Designing a minibinder for the phosphatase KdsC

A phenylalanine sits on a strand of our target, near a helix that offers two valines, an arginine and a lysine. That strand, that helix and the adjoining loops make up today's site. The protein is KdsC, the 3-deoxy-D-manno-octulosonate 8-phosphate phosphatase from Ignavibacteriota. Every structure and binding effect you will meet here is computed, and none has been measured.

Here is the target: MEKLKSLDIKLVITDVDGVLTDGGLYYTNDGLIMKKFNVKDGMGARIIKNFGIKTAIISTDTSEVIRVRGEKMNIDYLFLGIWDKENKMKEICELENILPENVAFIGDDVNDIGIINEVGFSACPVDAVGEIKNRVDLVLQNKGGEGVFRELIDLILSAKK

And here is our starting binder, 92 residues long: MDLKKVVRELRAEGKSKEQVYVELAERIAEERGTEVIVMFSPDPKVSMAEPVVIMGKVLGLSKKEIKEIAEVQPGVDKDEFEEALKELEENQ

Predicted structure:
């Protein structure tokens, strides 16, 4: 919390699976894909936009469900099939004319270590893997899919006041 | 929520098996304070048996609720449904 108050966060980046969802994979061989999301996360994305803070999804997953969710949330940047999240974050920073120190990131698994090491503020859900919990600036109180993105947003906004 | 009544109302409105499935899932999610997004391949030969079991898993439905939906959901093959339900129980 104290570190967050010292930062000027202008961009919030989230993964999807294990953050916006519980990490479960629900599909059939014949083409059903289903993901469950939390409405509080969607409202959080809408609220933070009113404060001039941009939002992004960067996911290794290519599922169209994620694209639909990002559109419903009015996410400013939506990148699917991305493994090198830290370089993608830097690309967004160039577009927005900001520095990595202006970025908050929330992720849950070891493929997020690179971006966690580069952003100004990093967080994870309480049920993230242990290696991630040991590296982030803040372990949040909610599990993935239980409004944990909204929790981060509320903290960012609280820190600006 | 009366699951069979909702499915029957959606069917009476002339909705496809996929529309019935998606709208039912959305109504259940809304009642429970969540949101689901469902993507479906439109293959008319695909049984809805496994999808109904998956809906139950995602939304936390009881076995009784899953069976009630399967009785009225269009496109559920009963033998495939019983097999999918057994597989769910064995993997828990």
């Amino acid at each position: 919390m104290e570190k967050l108050k010292s930062l000027d966060i202008k961009l919030v980046i989230t993964d999807v699976d294990g953050v916006l969802t519980d990490g479960g994979l629900y599909y059939t061989n014949d083409g059903l894909i289903m993901k469950k999301f939390n409405v509080k996360d969607g409202m959080g994305a809408r609220i933070i936009k009113n404060f001039g803070i941009k939002t992004a999804i960067i996911s290794t997953d290519t599922s169209e469900v994620i694209r639909v969710r990002g559109e419903k949330m009015n996410i400013d940047y939506l990148f699917l099939g991305i493994w090198d999240k830290e370089n993608k974050m830097k690309e967004i920073c160039e577009l927005e004319n900001i520095l990595p120190e202006n970025v908050a990131f929330i992720g849950d698994d070891v493929n997020d270590i690179g971006i966690i090491n580069e952003v100004g503020f990093s967080a994870c859900p309480v049920d993230a893997v242990g290696e991630i919990k040991n590296r982030v600036d803040l372990v949040l109180q909610n599990k993935g899919g239980e409004g944990v993105f909204r929790e981060l947003i509320d903290l960012i906004l609280s820190a600006k006041k | 929520m009366d699951l069979k009544k909702v499915v029957r109302e959606l069917r009476a409105e002339g909705k496809s098996k996929e529309q019935v499935y998606v709208e039912l899932a959305e109504r259940i999610a809304e009642e429970r304070g969540t949101e689901v997004i469902v993507m479906f391949s439109p293959d008319p030969k695909v049984s809805m048996a496994e999808p109904v079991v998956i809906m139950g898993k995602v939304l936390g439905l009881s076995k009784k609720e899953i069976k009630e939906i399967a009785e009225v959901q269009p496109g559920v093959d009963k033998d495939e449904f019983e097999e999918a339900l057994k597989e769910l129980e064995e993997n828990q």

The binder's first strand pairs with the target's strand, making backbone hydrogen bonds to target Ile33, Lys35 and that phenylalanine, Phe37. Its third helix lies against the loop around target Tyr26 and Thr28. Mutations always refer to the binder, and each mutant is made from the running best and compared with it.

We begin with E35Y, which is predicted to impair binding severely. Binder Glu35, on the strand, has a backbone hydrogen bond with target Phe37 and salt bridges with target Arg69 and Lys72. The mutant has no reliable docked structure, but tyrosine lacks the negative charge, so losing those bridges is a likely cause.

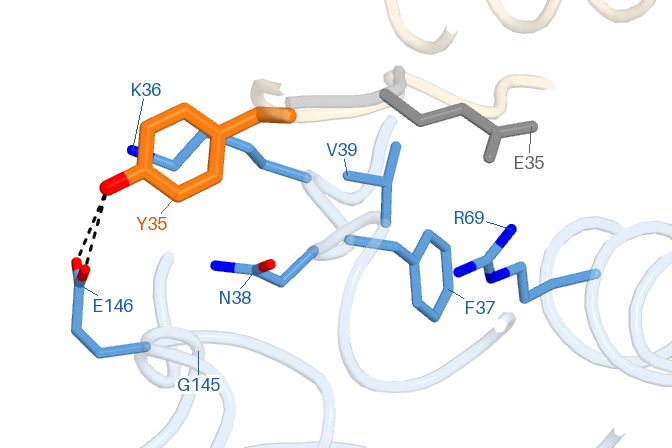
E35Y near target Phe37 and Arg69, with the old side chain in gray, the new one in orange and target residues in blue. The close-ups each come from a single predicted structure, whose polar contacts are dashed; the text follows the consensus of the predictions, so the two can differ.

E35G+F40S is predicted to weaken binding. Glycine removes the same charge and makes the strand more flexible, while serine replaces the ring of binder Phe40, a loop residue resting on target Leu32. The model cannot place this mutant with confidence, and either mutation could be responsible.

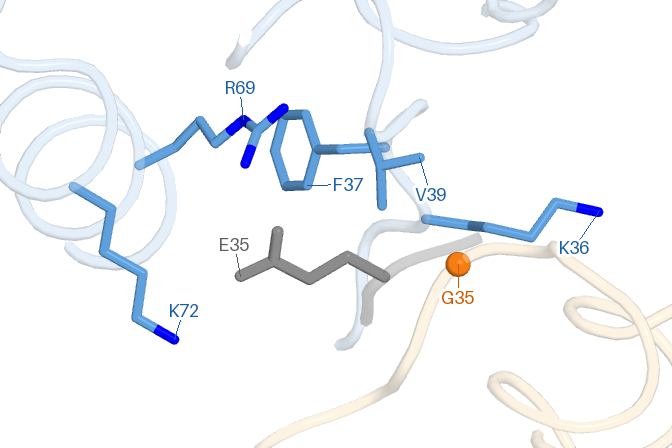
E35G, laid onto the earlier design's pose, with target Phe37, Arg69 and Lys72.

With I37V, the prediction is impaired binding. Binder Ile37 bonds to the backbone of target Lys35, and its side chain nestles against target Phe37, Val65, Val68 and Arg69. Valine is one carbon shorter and may underfill this largely hydrophobic patch, although we have no dependable pose to check.

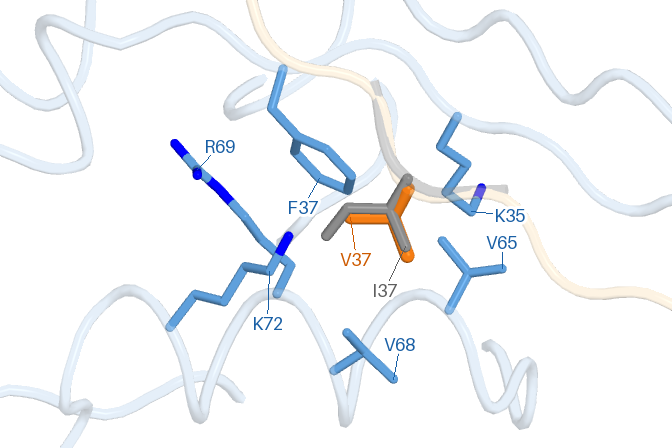
I37V among target Phe37, Val65, Val68 and Arg69.

Next door, V36Y is predicted to weaken binding. Binder Val36 lies against target Lys36, and its branched side chain suits a strand. Perhaps a tyrosine ring is too bulky here; the mutant's position is too uncertain to tell.

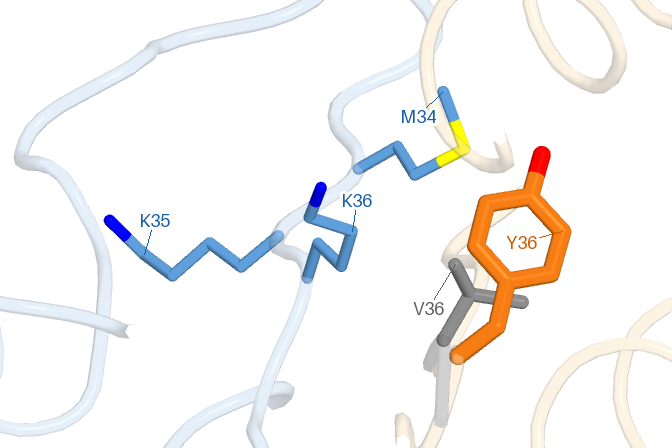
V36Y beside target Met34, Lys35 and Lys36.

I37L+M39L is predicted to impair binding. Binder Met39 bonds to the backbone of target Ile33 and reaches Glu64, Val65 and Val68 on the target's helix, sharing those valines with binder Ile37. Both replacements remain hydrophobic, so I suspect shape, but there is no trustworthy pose and we cannot divide the blame.

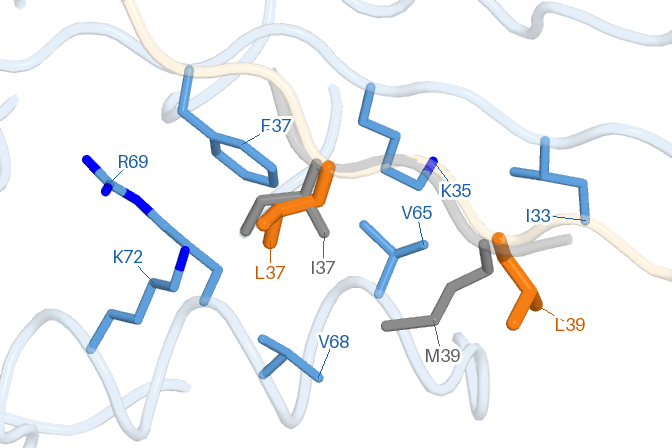
I37L+M39L with target Ile33, Phe37, Val65 and Val68.

Moving to the third helix, V58I is predicted to strengthen binding. Binder Val58 touches target Tyr26, Met34 and Lys36, with a backbone hydrogen bond to that lysine. Isoleucine keeps all of this and adds target Lys35, while nearby binder Ile54 trades target Leu32 for Tyr26. The extra carbon seems to fill spare room, and this mutant becomes the running best.

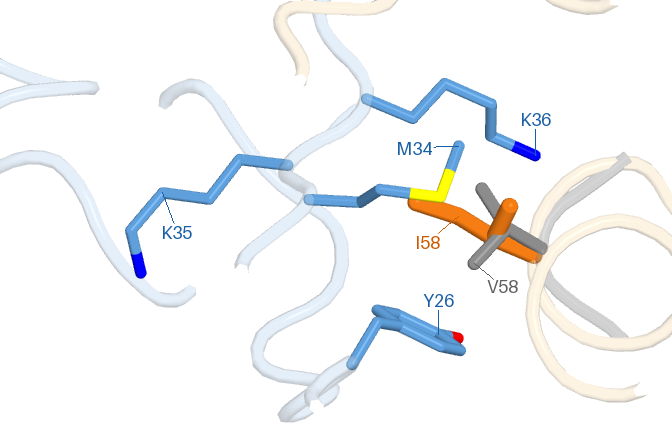
V58I with target Tyr26, Met34, Lys35 and Lys36.

V46K is predicted to weaken binding. Binder Val46 sits in a loop against target Asp30, and lysine keeps that contact and adds a salt bridge. So the contacts don't explain the loss, though in general an exposed ion pair may not repay the cost of shedding water and restraining a long side chain.

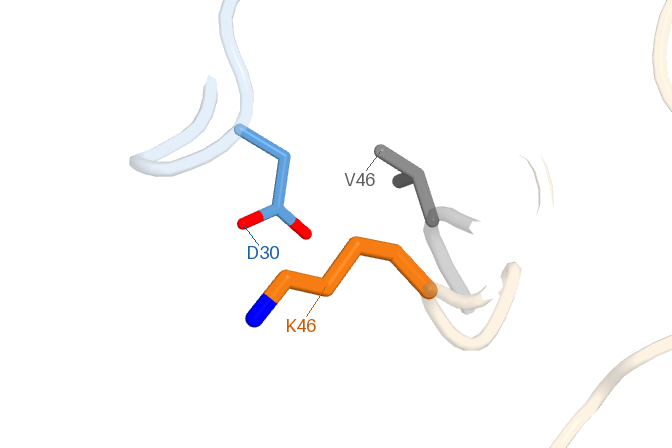
V46K next to target Asp30.

For I37L+P51Y, we get a large predicted weakening of binding. Leucine again reshapes the side chain facing the target's helix, and tyrosine replaces binder Pro51, a compact third-helix residue touching target Thr28 and Leu32. No convincing complex emerges, and this pair alone cannot tell us which mutation matters.

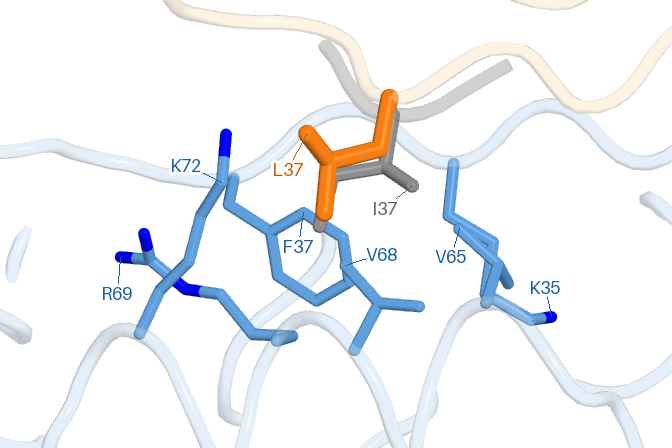
I37L, from the double mutant, with target Phe37, Val65, Val68 and Arg69.

I37L by itself is predicted to impair binding severely, again without a reliable pose. So it needs no help from P51Y to cause a large loss. Leucine is the same size as isoleucine but branches farther from the backbone. Together with the valine result, this suggests that the patch by target Phe37 selects for both length and shape.

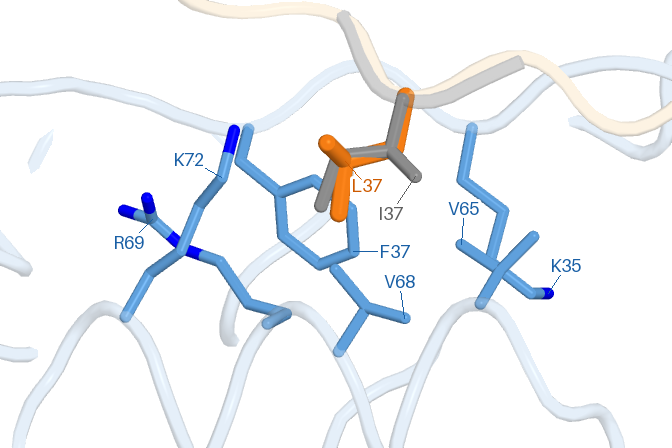
I37L alone, facing target Phe37, Val65, Val68 and Arg69.

M55Y is predicted to weaken binding. Binder Met55, in the third helix, only grazes target Met34, and tyrosine finds no lasting partner on the target. The binder shifts: its Glu23 and Glu26 gain salt bridges with target Lys72, but its Tyr21 leaves target Leu32 and Met34, and its Thr34 leaves target Lys36. The ring may be disturbing the binder's own packing.

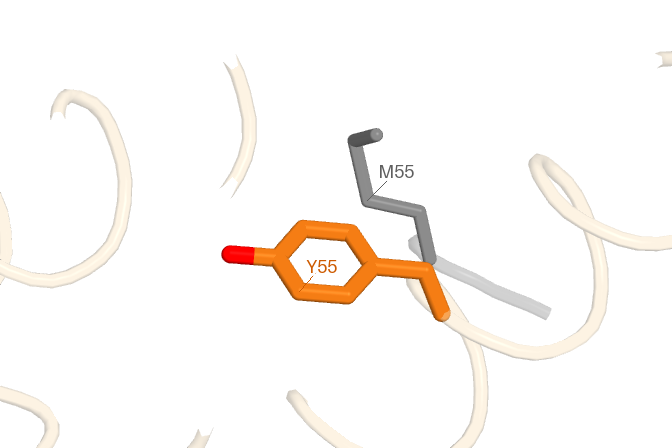
M55Y, with the old binder laid onto the new pose and no target residue close enough to draw.

E35Y, now on the design carrying V58I, is once more predicted to impair binding greatly. The docking is again uncertain, and the salt bridges to target Arg69 and Lys72 remain the likeliest missing piece.

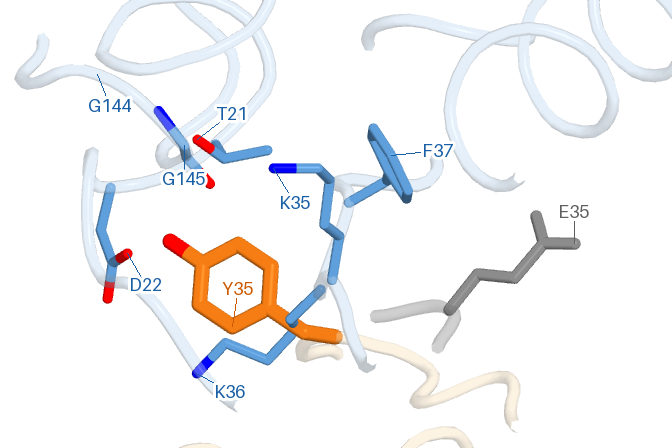
E35Y, laid onto the earlier design's pose, near target Lys35, Lys36 and Phe37.

A large predicted weakening of binding follows F40I. Isoleucine is hydrophobic, like the phenylalanine it replaces, yet the model finds no settled placement. My inference is that target Leu32 is better covered by a broad, flat ring than by a smaller branched chain.

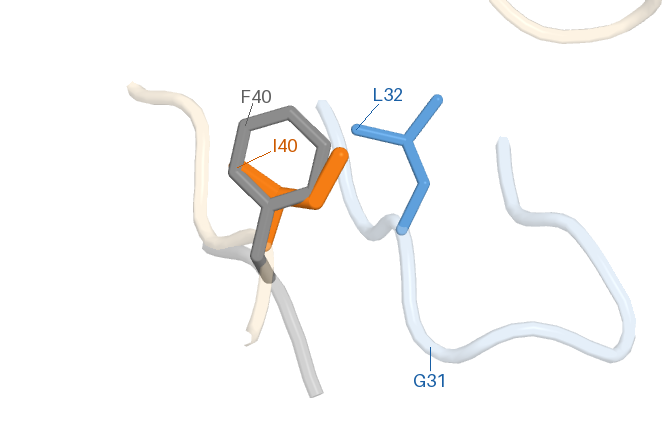
F40I beside target Gly31 and Leu32.

I37V+E50Q is predicted to impair binding. In the third helix, binder Glu50 touches target Thr28 and lies near the like charge of target Asp30; glutamine removes that repulsion and hydrogen bonds to the backbone of target Asn29. But the binder shifts, its Val37 merely brushes target Met34 and Lys35, and its Glu35 loses the backbone bond to target Phe37. Given the earlier I37V result, valine is the likelier cause, and the effect of E50Q alone stays unknown.

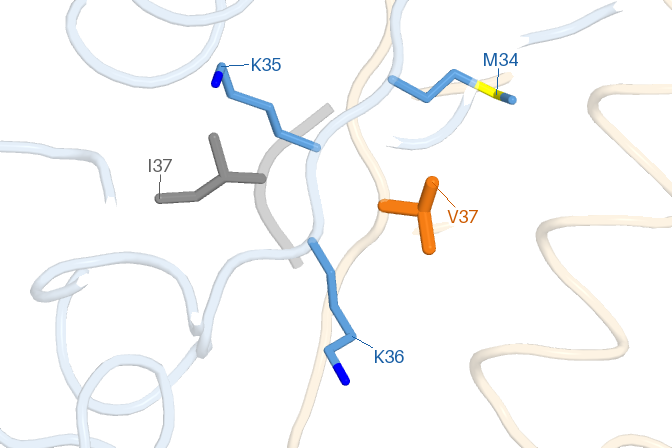
I37V, with the old binder laid onto the new pose, near target Met34, Lys35 and Lys36.

V38M+F40W is predicted to improve binding. The partners stay the same: methionine, on the strand, meets target Leu32 and Met34 as valine did, and tryptophan takes over from phenylalanine on Leu32. Elsewhere, binder Glu35 gains packing against target Lys72, while binder Tyr21 loses target Met34. Larger side chains plausibly cover this hydrophobic surface more fully, though neither can be credited separately. Both join the running best.

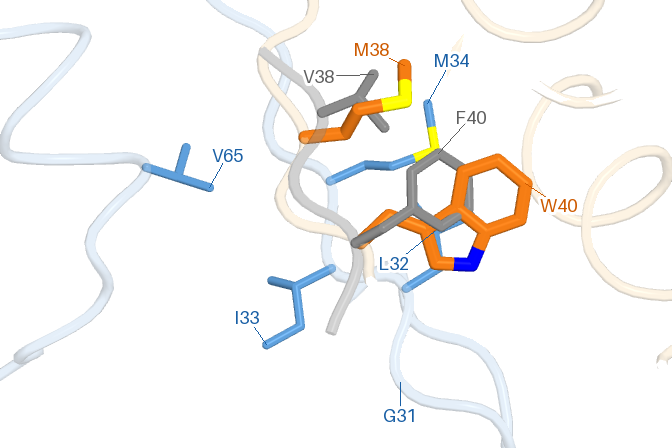
V38M+F40W with target Gly31, Leu32, Ile33 and Met34.

T34Y is predicted to strengthen binding. Binder Thr34, on the strand, touches only target Lys36. Tyrosine keeps that contact, extends to target Phe37, Asn38 and Glu146, and hydrogen bonds to the glutamate. A long ring with a polar tip appears well suited to this partly polar edge, and we carry it forward.

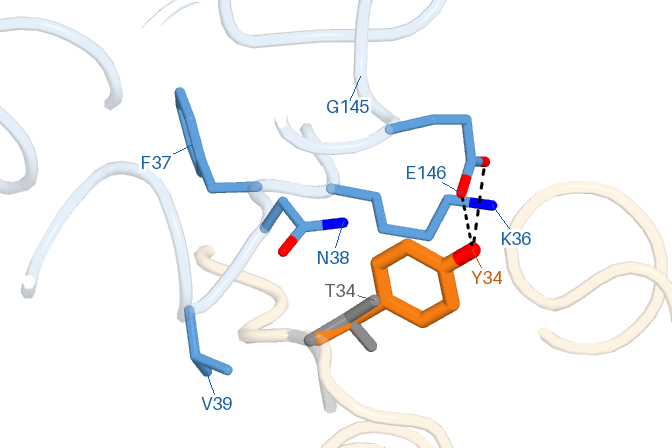
T34Y with target Lys36, Phe37, Asn38 and Glu146.

Y21F+I54L is predicted to leave binding essentially unchanged. In the second helix, phenylalanine touches target Leu32 just as binder Tyr21 does. In the third, leucine keeps the contacts of binder Ile54 with target Tyr26 and Thr28, and adds target Tyr27, Leu32 and Met34. Touching more residues brings this pair no evident gain, so the running best stands.

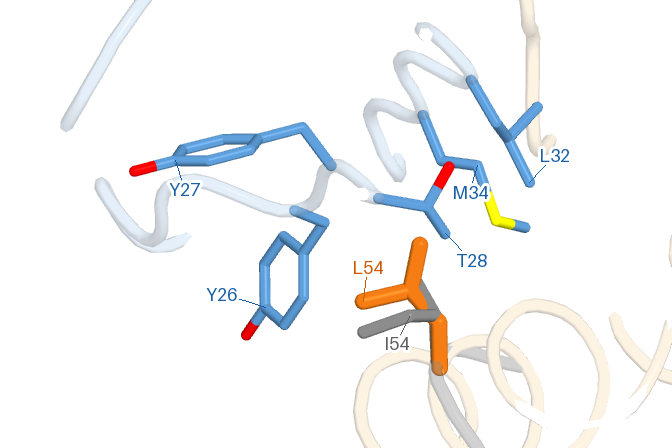
I54L with target Tyr26, Tyr27, Thr28, Leu32 and Met34.

Our best design overall is therefore T34Y+V38M+F40W+V58I. It has a confidently modelled interface and is predicted to bind far better than the starting design.

Here is its sequence: MDLKKVVRELRAEGKSKEQVYVELAERIAEERGYEVIMMWSPDPKVSMAEPVVIMGKILGLSKKEIKEIAEVQPGVDKDEFEEALKELEENQ

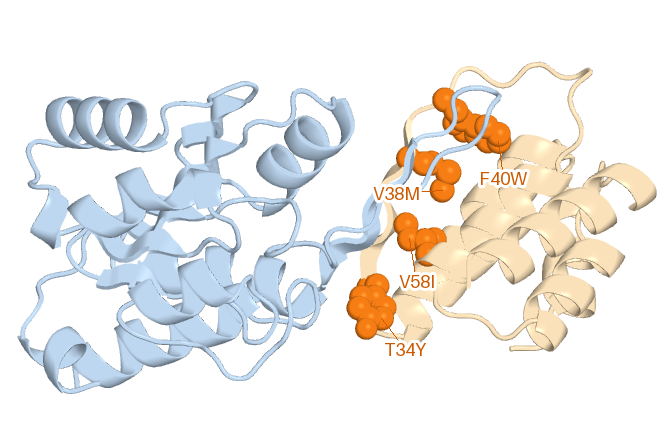
The whole final complex, with the target in pale blue, the binder in pale orange and the side chains that differ from the start as orange spheres.

So what does this target want? The predictions favor a binder strand paired with the target's, carrying glutamate at position 35 for target Arg69 and Lys72, and isoleucine at 37 for target Phe37, Val65 and Val68. Beside them, valine stays at 36 and methionine at 39, though the latter was never changed alone. They favor generous hydrophobic cover over target Leu32 and Met34, supplied jointly by binder Met38 and Trp40. They also favor binder Tyr34 reaching target Glu146, and binder Ile58 filling the space by target Tyr26 and Lys35.

On the binder, the predictions argue against removing the charge at 35, shortening or rebranching 37, giving up the aromatic ring at 40, putting tyrosine at 36 or 55, and placing lysine at 46 for the sake of a salt bridge.